Target: a bacterial N-acetyltransferase domain-containing protein.

Target sequence: MKVKLIKLTNDYQEELAEMLSEWKRDQEIHHTNRSPSAIFRHDYHDFDDYLAKLENRVERDGRVPESVFFLLDEERDRLVGAVTIRHYLTDSLLQTGGHIATGIRPSERRKGYATEMIRLALIECQKLGISKVLMTCDKENVGSAKSIMKNGGLLENEFVNSEGQIEQRYWISVH

Starting minibinder sequence: MSEEEEERARAEARDRARPLRRALRELREAGADPEEIERARREYEAARAVYERWHERRLRRLRR

Modelled complex:
């Protein structure tokens, strides 16, 4: 598989619209979570505004600086997922959320994209000077846990989150 | 005129634009001649404009 992380541009407006429409429909049908939250935060109908608000460059309103990347399948020129990287952790993010939040387009799941996207995101973390990366996932989300572990994630602990679910915290050393 | 016909037209426009977008991306990544990149950009933008017209019609319909 040939994939890369890209920053979103106007060239991918129609691909983003198709991906998010599919994802929102899947979330409504299956009641799945919206991860990464950043890509769903603003209305993509006003695409210039969406691009302008997609990333935080500075800490604002309790949110840390956050880089946003999309996973592109190069052969199909198709967006298949998204990943965000918080540049540092608050006390809240240290407990849950961590540095990296990921999501795979519903129709592209279970094809190995999640594992590869995390690998590529860790390279971006290295560029940002983040050498110890925290990722969290629900224990019941076995696919996410496996993808994290395949990238060298070591389970630190588990806790019950505000929704009553068991959440796992993994640390990944990059180098 | 039907919703199905409009959806098909939108999908066809998307499919026509996709290879042009890929070609443009590859030319930029290769550092191709600016005139070649500009020709590719124009071809892509023309195809994208057709898709955007159908997409906007879809959004208006969904708001009703």
């Amino acid at each position: 598989m040939k994939v890369k992380l890209i920053k979103l541009t106007n060239d991918y407006q129609e691909e983003l619209a198709e991906m998010l429409s599919e994802w929102k429909r899947d979330q409504e049908i299956h009641h799945t979570n919206r991860s990464p939250s950043a890509i769903f935060r603003h209305d993509y109908h006003d695409f210039d505004d969406y691009l302008a608000k997609l990333e935080n460059r500075v800490e604002r309103d309790g949110r840390v600086p956050e880089s946003v990347f999309f996973l592109l399948d190069e052969e199909r020129d198709r967006l298949v997922g998204a990943v965000t990287i918080r540049h540092y952790l608050t006390d809240s993010l240290l407990q849950t959320g961590g540095h990296i939040a990921t999501g795979i387009r519903p129709s592209e799941r279970r094809k190995g994209y999640a594992t590869e996207m995390i690998r590529l995101a860790l390279i971006e973390c290295q560029k940002l000077g983040i050498s110890k990366v925290l990722m969290t996932c629900d224990k019941e989300n076995v696919g996410s846990a496996k993808s994290i572990m395949k990238n060298g994630g070591l389970l630190e602990n588990e806790f019950v989150n505000s929704e009553g679910q068991i959440e796992q915290r993994y640390w990944i050393s990059v180098h | 005129m039907s919703e199905e016909e409009e959806e098909r037209a939108r999908a066809e426009a998307r499919d026509r634009a996709r290879p042009l977008r890929r070609a443009l991306r590859e030319l930029r990544e290769a550092g191709a001649d600016p005139e070649e990149i500009e020709r590719a950009r124009r071809e892509y933008e023309a195809a994208r404009a057709v898709y955007e017209r159908w997409h906007e019609r879809r959004l208006r319909r969904l708001r009703r």

All structures and binding effects described here are computed predictions, and none comes from an experiment.

## Mutant 1

Q: Binder R22, in helix 1, lies against target E75 and D77 and makes backbone-mediated hydrogen bonds with both. How does R22->K fare?

A: It scores above the start and becomes the parent sequence. Lysine keeps the packing and positive charge beside these acidic residues but loses the hydrogen bonds, so the contacts do not explain the gain.

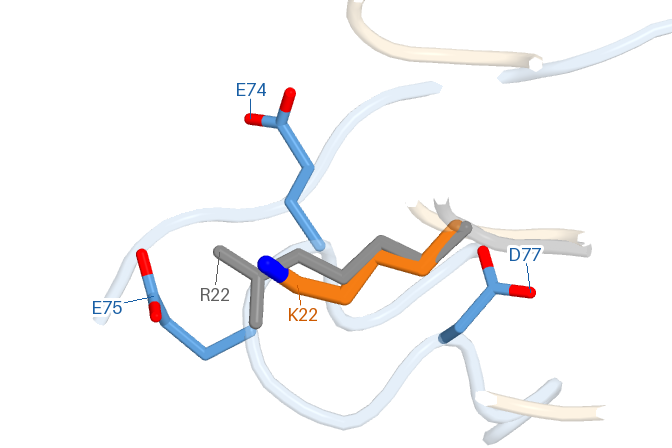
R22->K near target E74, E75 and D77, with the old side chain gray, the new one orange and target residues blue. Here and below, any dashes link polar atoms that lie close in one sampled model; the description keeps to bonds found in a majority of the models.

## Mutant 2

Q: Binder E29, in helix 1, pairs with target K4 near the like-charged E74. Binder R48, in helix 2, forms salt bridges with target D11 and E14 and hydrogen bonds with Q13 and the N10 backbone. What does E29->Q/R48->K do?

A: The pair is predicted to be harmful. Both new side chains only graze the target. Lost salt bridges are the likely cause, though neither edit can be blamed alone.

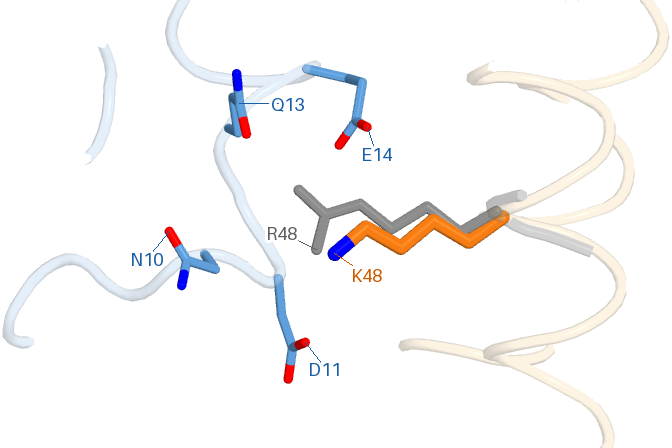
R48->K beside target N10, D11, Q13 and E14.

## Mutant 3

Q: What if R48->A puts a methyl group in place of the binder arginine that reaches target N10, D11, Q13 and E14?

A: This mutant scores far below the parent sequence, and no reliable bound arrangement emerges. Alanine presumably lacks the reach and polar groups to sustain that network.

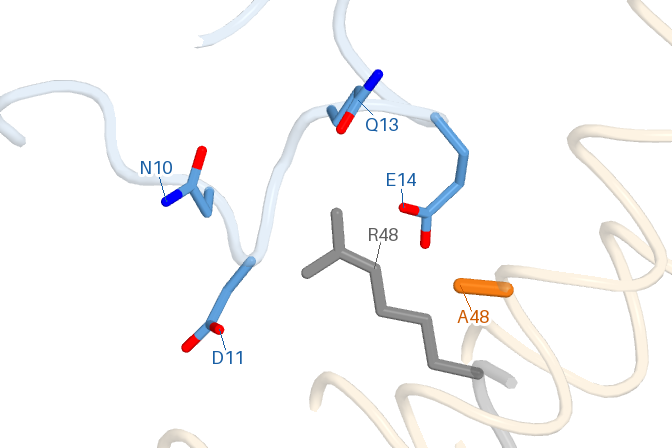
R48->A with target N10, D11, Q13 and E14.

## Mutant 4

Q: Binder K22 rests against target E75 and D77. What follows from K22->D?

A: It is predicted to be very harmful, leaving the binder's placement uncertain. Arginine and lysine both fit here, which suggests that the acidic patch repels aspartate.

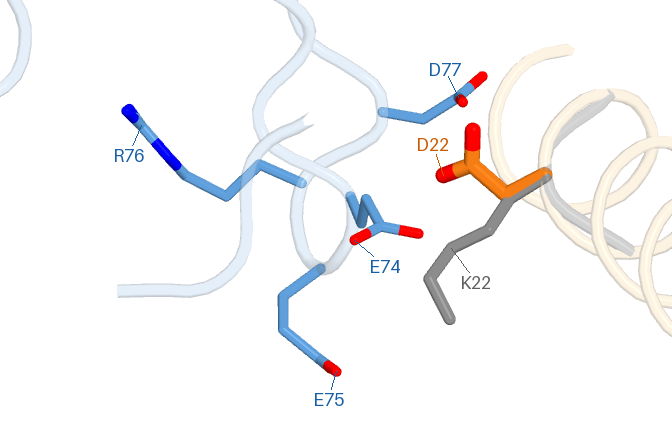
K22->D laid onto the parent sequence's pose, near target E74, E75, R76 and D77.

## Mutant 5

Q: Binder Y44, in helix 2, leans on target D11 and hydrogen-bonds to its backbone. How does Y44->N compare?

A: It scores below the parent sequence. Asparagine hardly reaches D11, probably because it is too short, and binder R18 also loses its salt bridge to target E15.

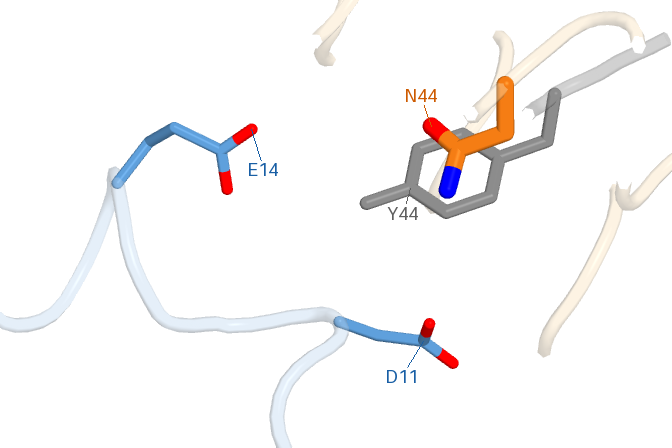
Y44->N near target D11 and E14.

## Mutant 6

Q: R48->N offers a neutral amide where the binder arginine engages target N10, D11, Q13 and E14. What is the effect?

A: The edit is predicted to be harmful. Asparagine only brushes E14, and binder Y44 stops packing against D11. A short polar side chain seems a poor substitute for a long, charged one.

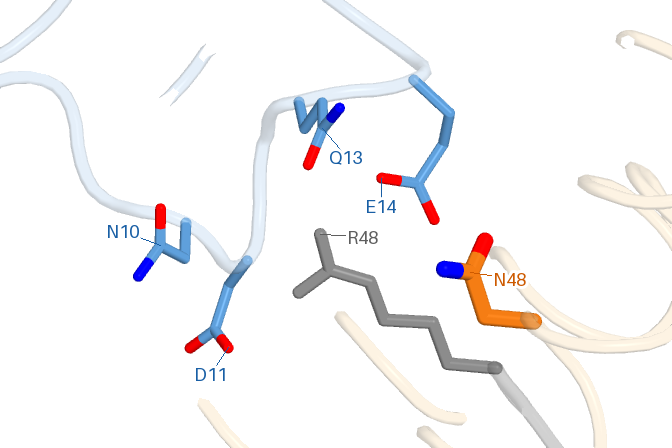
R48->N alongside target N10, D11, Q13 and E14.

## Mutant 7

Q: Binder E52, in helix 2, sits near another negative residue, target E14. Where does E52->S land?

A: It scores far above the parent sequence and is carried forward. Serine makes little contact with E14, while binder R48 trades its bond to target Q13 for another to N10 and packs against N10 and D11. Relief of charge repulsion is the likely reason.

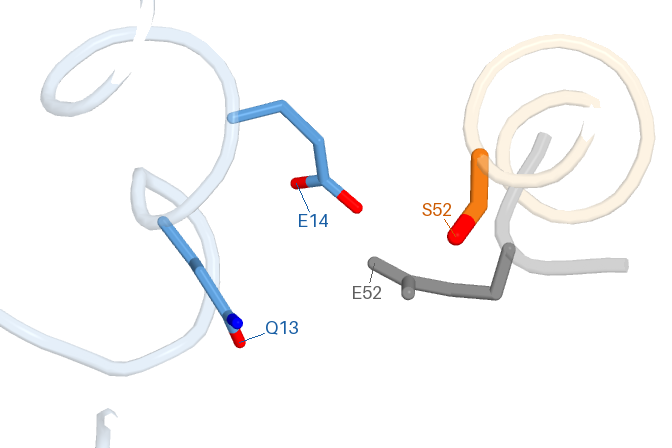
E52->S beside target Q13 and E14.

## Mutant 8

Q: Binder R28, in helix 1, forms a salt bridge with target D11, while binder R58, in helix 2, skims target S21. What comes of R28->A/R58->P?

A: The pair is predicted to be harmless, with no real gain, although proline tends to disrupt helices. Neither new residue holds a lasting target contact. Binder R41 now pairs with D11, which may compensate.

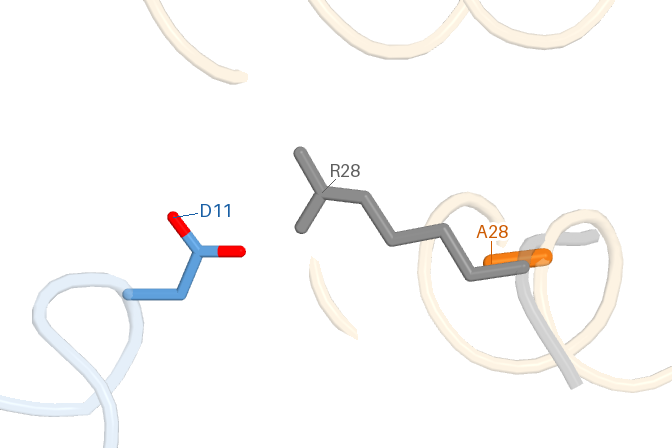
R28->A with target D11.

## Mutant 9

Q: Binder R28 pairs with target D11, and binder H55, in helix 2, rests on target E14. How does R28->K/H55->Y do?

A: It scores about level with the parent sequence. Lysine keeps the salt bridge and tyrosine meets target A17. Binder R41 gains a bridge to D11 as binder R21 stops packing there, so the changes may balance out.

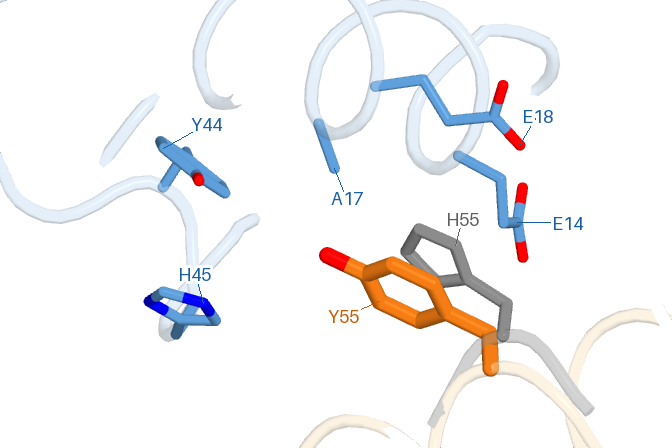
H55->Y near target E14, A17 and E18.

## Mutant 10

Q: Binder R21, in helix 1, lies against target D11 and Y12, bridges to E15 and D77, and hydrogen-bonds to the D77 backbone. Binder R28 bridges to D11. What happens with R21->K/R28->Y?

A: The mutant scores far below the parent sequence and has no dependable docking position. Since other R28 replacements are tolerated, suspicion falls on losing R21's many contacts, but tyrosine at 28 is never tested alone.

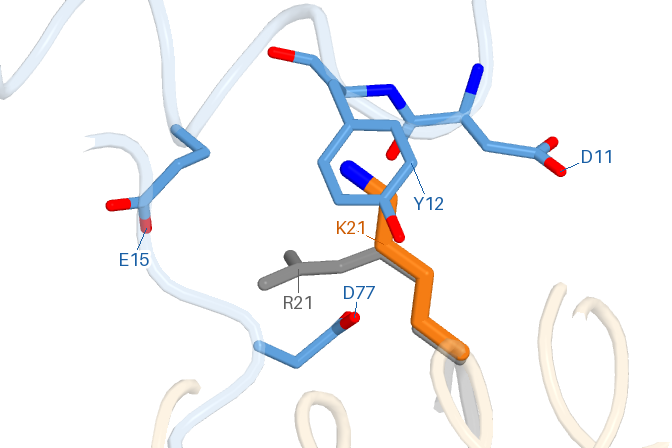
R21->K laid onto the parent sequence's pose, with target D11, Y12, E15 and D77.

## Mutant 11

Q: Binder L59, late in helix 2, sits against target H45. What does L59->Q change?

A: The predicted effect is neutral. Glutamine only grazes target A17, Y44 and H45, suggesting that the leucine's packing contributes little.

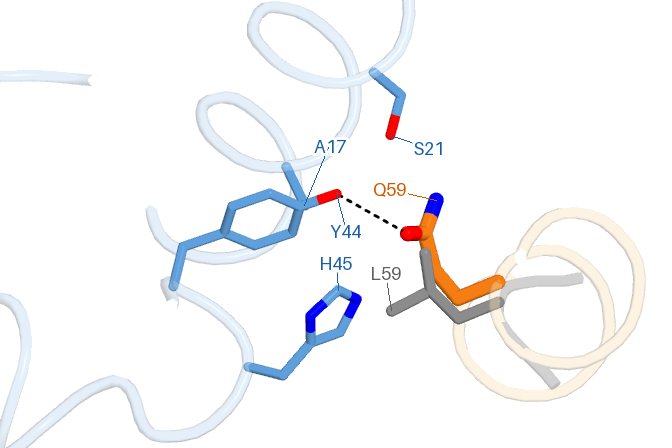
L59->Q near target A17, S21, Y44 and H45.

## Mutant 12

Q: Binder R10, in helix 1, makes a salt bridge with target E18. How does R10->Y compare?

A: It scores about the same as the parent sequence. Tyrosine packs against E18 and hydrogen-bonds to it, while binder H55 gains contacts with E18 and the target E14 backbone. These may offset the salt bridges to E18 lost from binder R10 and R14.

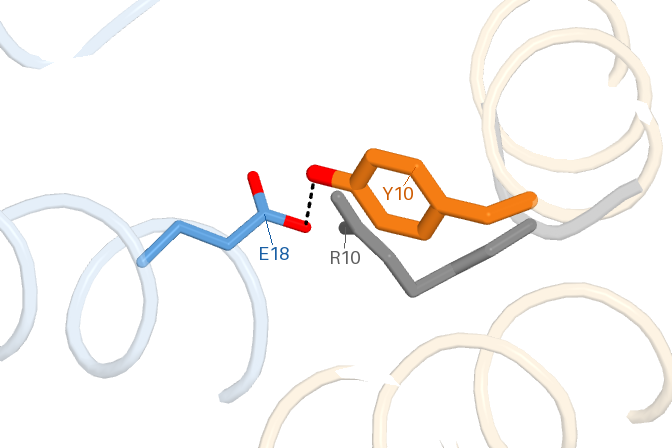
R10->Y beside target E18.

## Mutant 13

Q: L59->H puts a polar ring where the binder leucine meets target H45. What is the result?

A: The edit is predicted to be harmless but no improvement. Histidine keeps the packing and adds a hydrogen bond to H45, which apparently matters little at this edge of the interface.

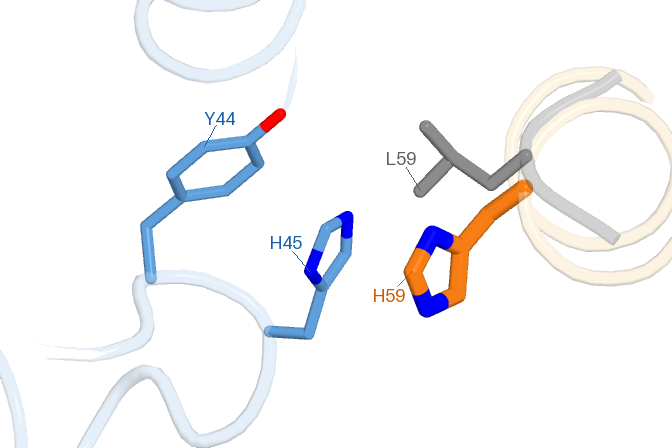
L59->H with target Y44 and H45.

## Mutant 14

Q: In helix 1, binder R10 pairs with target E18, and binder R18 pairs with target E15 while lying near target R78. What does R10->Y/R18->V do?

A: It is predicted to be helpful, and both edits enter the parent sequence. Tyrosine again packs and hydrogen-bonds at E18, while valine just brushes target R76 and D77. Because R10->Y alone is neutral, R18->V appears to make the difference. Removing repulsion from R78 may outweigh losing the E15 bridge.

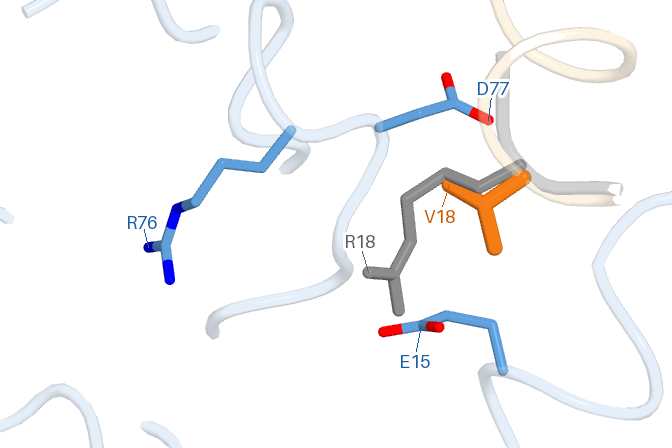
R18->V near target E15, R76 and D77.

## Mutant 15

Q: Near the end of helix 2, binder L59 now only skims target A17, S21 and Y44, and the backbone of binder L62 hydrogen-bonds to target R25. How does L59->F/L62->V fare?

A: It scores on a par with the parent sequence. Phenylalanine settles against target E18 and S21, but valine holds no stable contact, and binder Y10 and R48 lose some packing. Gains and losses plausibly cancel.

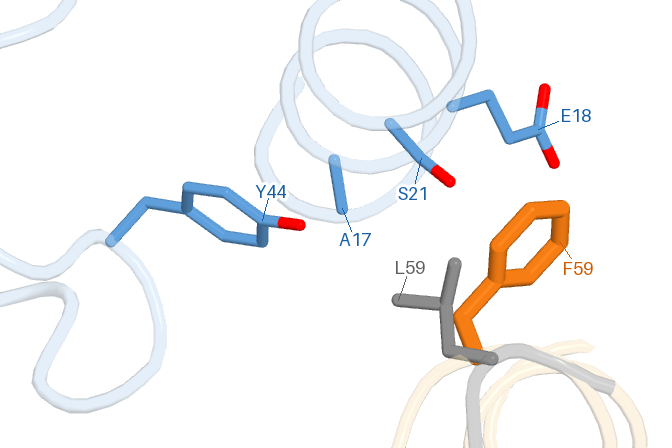
L59->F with target A17, E18, S21 and Y44.

## Mutant 16

Q: Binder Y10 lies against target E18 and hydrogen-bonds to it. What follows from Y10->E?

A: The edit is predicted to make little difference. Glutamate puts a like charge near E18, and binder Y51 loses its hydrogen bond there, but a new salt bridge from binder R58 to E18 may compensate.

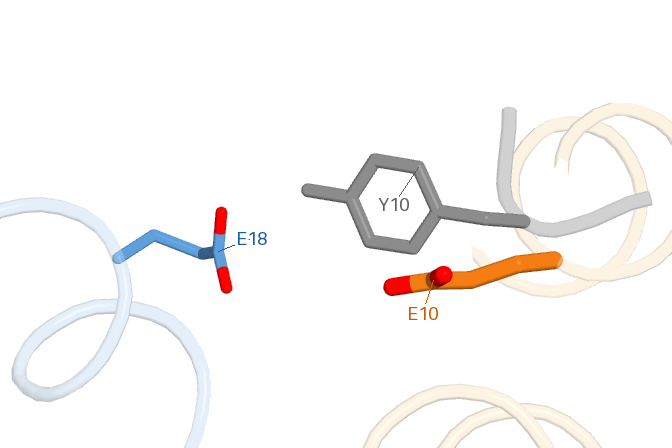
Y10->E beside target E18.

## Mutant 17

Q: Binder S52 now hydrogen-bonds to target E14, while binder H55 rests on target E14 and E18 and hydrogen-bonds to the latter. What is the effect of S52->E/H55->Y?

A: The pair scores far below the parent sequence. The binder shifts position, and neither new residue keeps a steady hold on the target. Renewed repulsion from E14 is the likelier cause, given mutants 7 and 9, although the edits are not separated here.

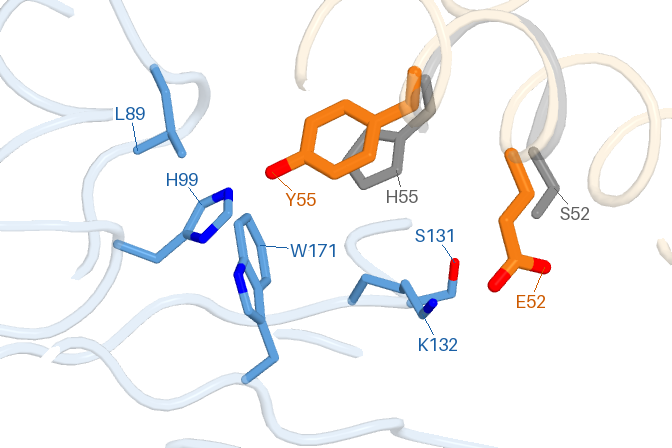
S52->E/H55->Y with the old binder laid onto the new pose, near target L89, H99, S131, K132 and W171.

## What this target wants

The best design is mutant 14, carrying R10->Y/R18->V/R22->K/E52->S. It scores far above the start, and its interface is predicted with confidence.

Final sequence: MSEEEEERAYAEARDRAVPLRKALRELREAGADPEEIERARREYEAARAVYSRWHERRLRRLRR

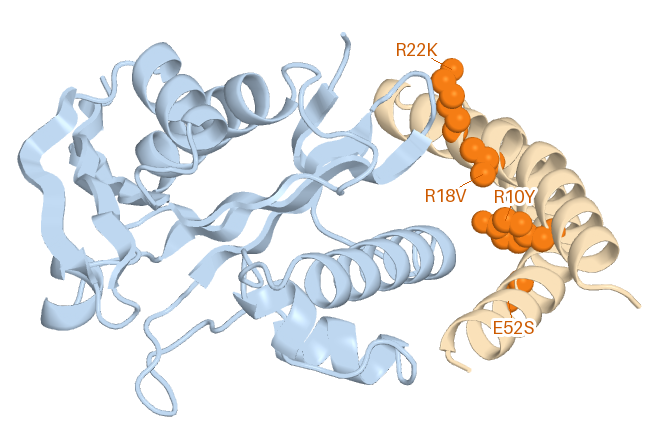
The final complex, with the target pale blue, the binder pale orange and side chains that differ from the start as orange spheres.

The predictions favor long, positive side chains at particular spots on this acidic surface. Binder position 48 prefers arginine, reaching target N10, D11 and E14. Position 21 probably does too, facing target Y12, E15 and D77, while position 22 does best with lysine. Binder R25 bridges to target E74 and D77, and binder Y51 contacts target E14 and E18, though neither is tested by an edit.

Elsewhere on the binder, the predictions favor tyrosine over asparagine at 44, a small neutral serine at 52 and, alongside Y10, valine over arginine at 18. Positions 10 and 59 accept varied side chains, and 28 tolerates alanine or lysine in the pairs tried. The changes to avoid are acidic residues at 22 or 52, shorter side chains at 44 or 48 and, probably, replacement of R21.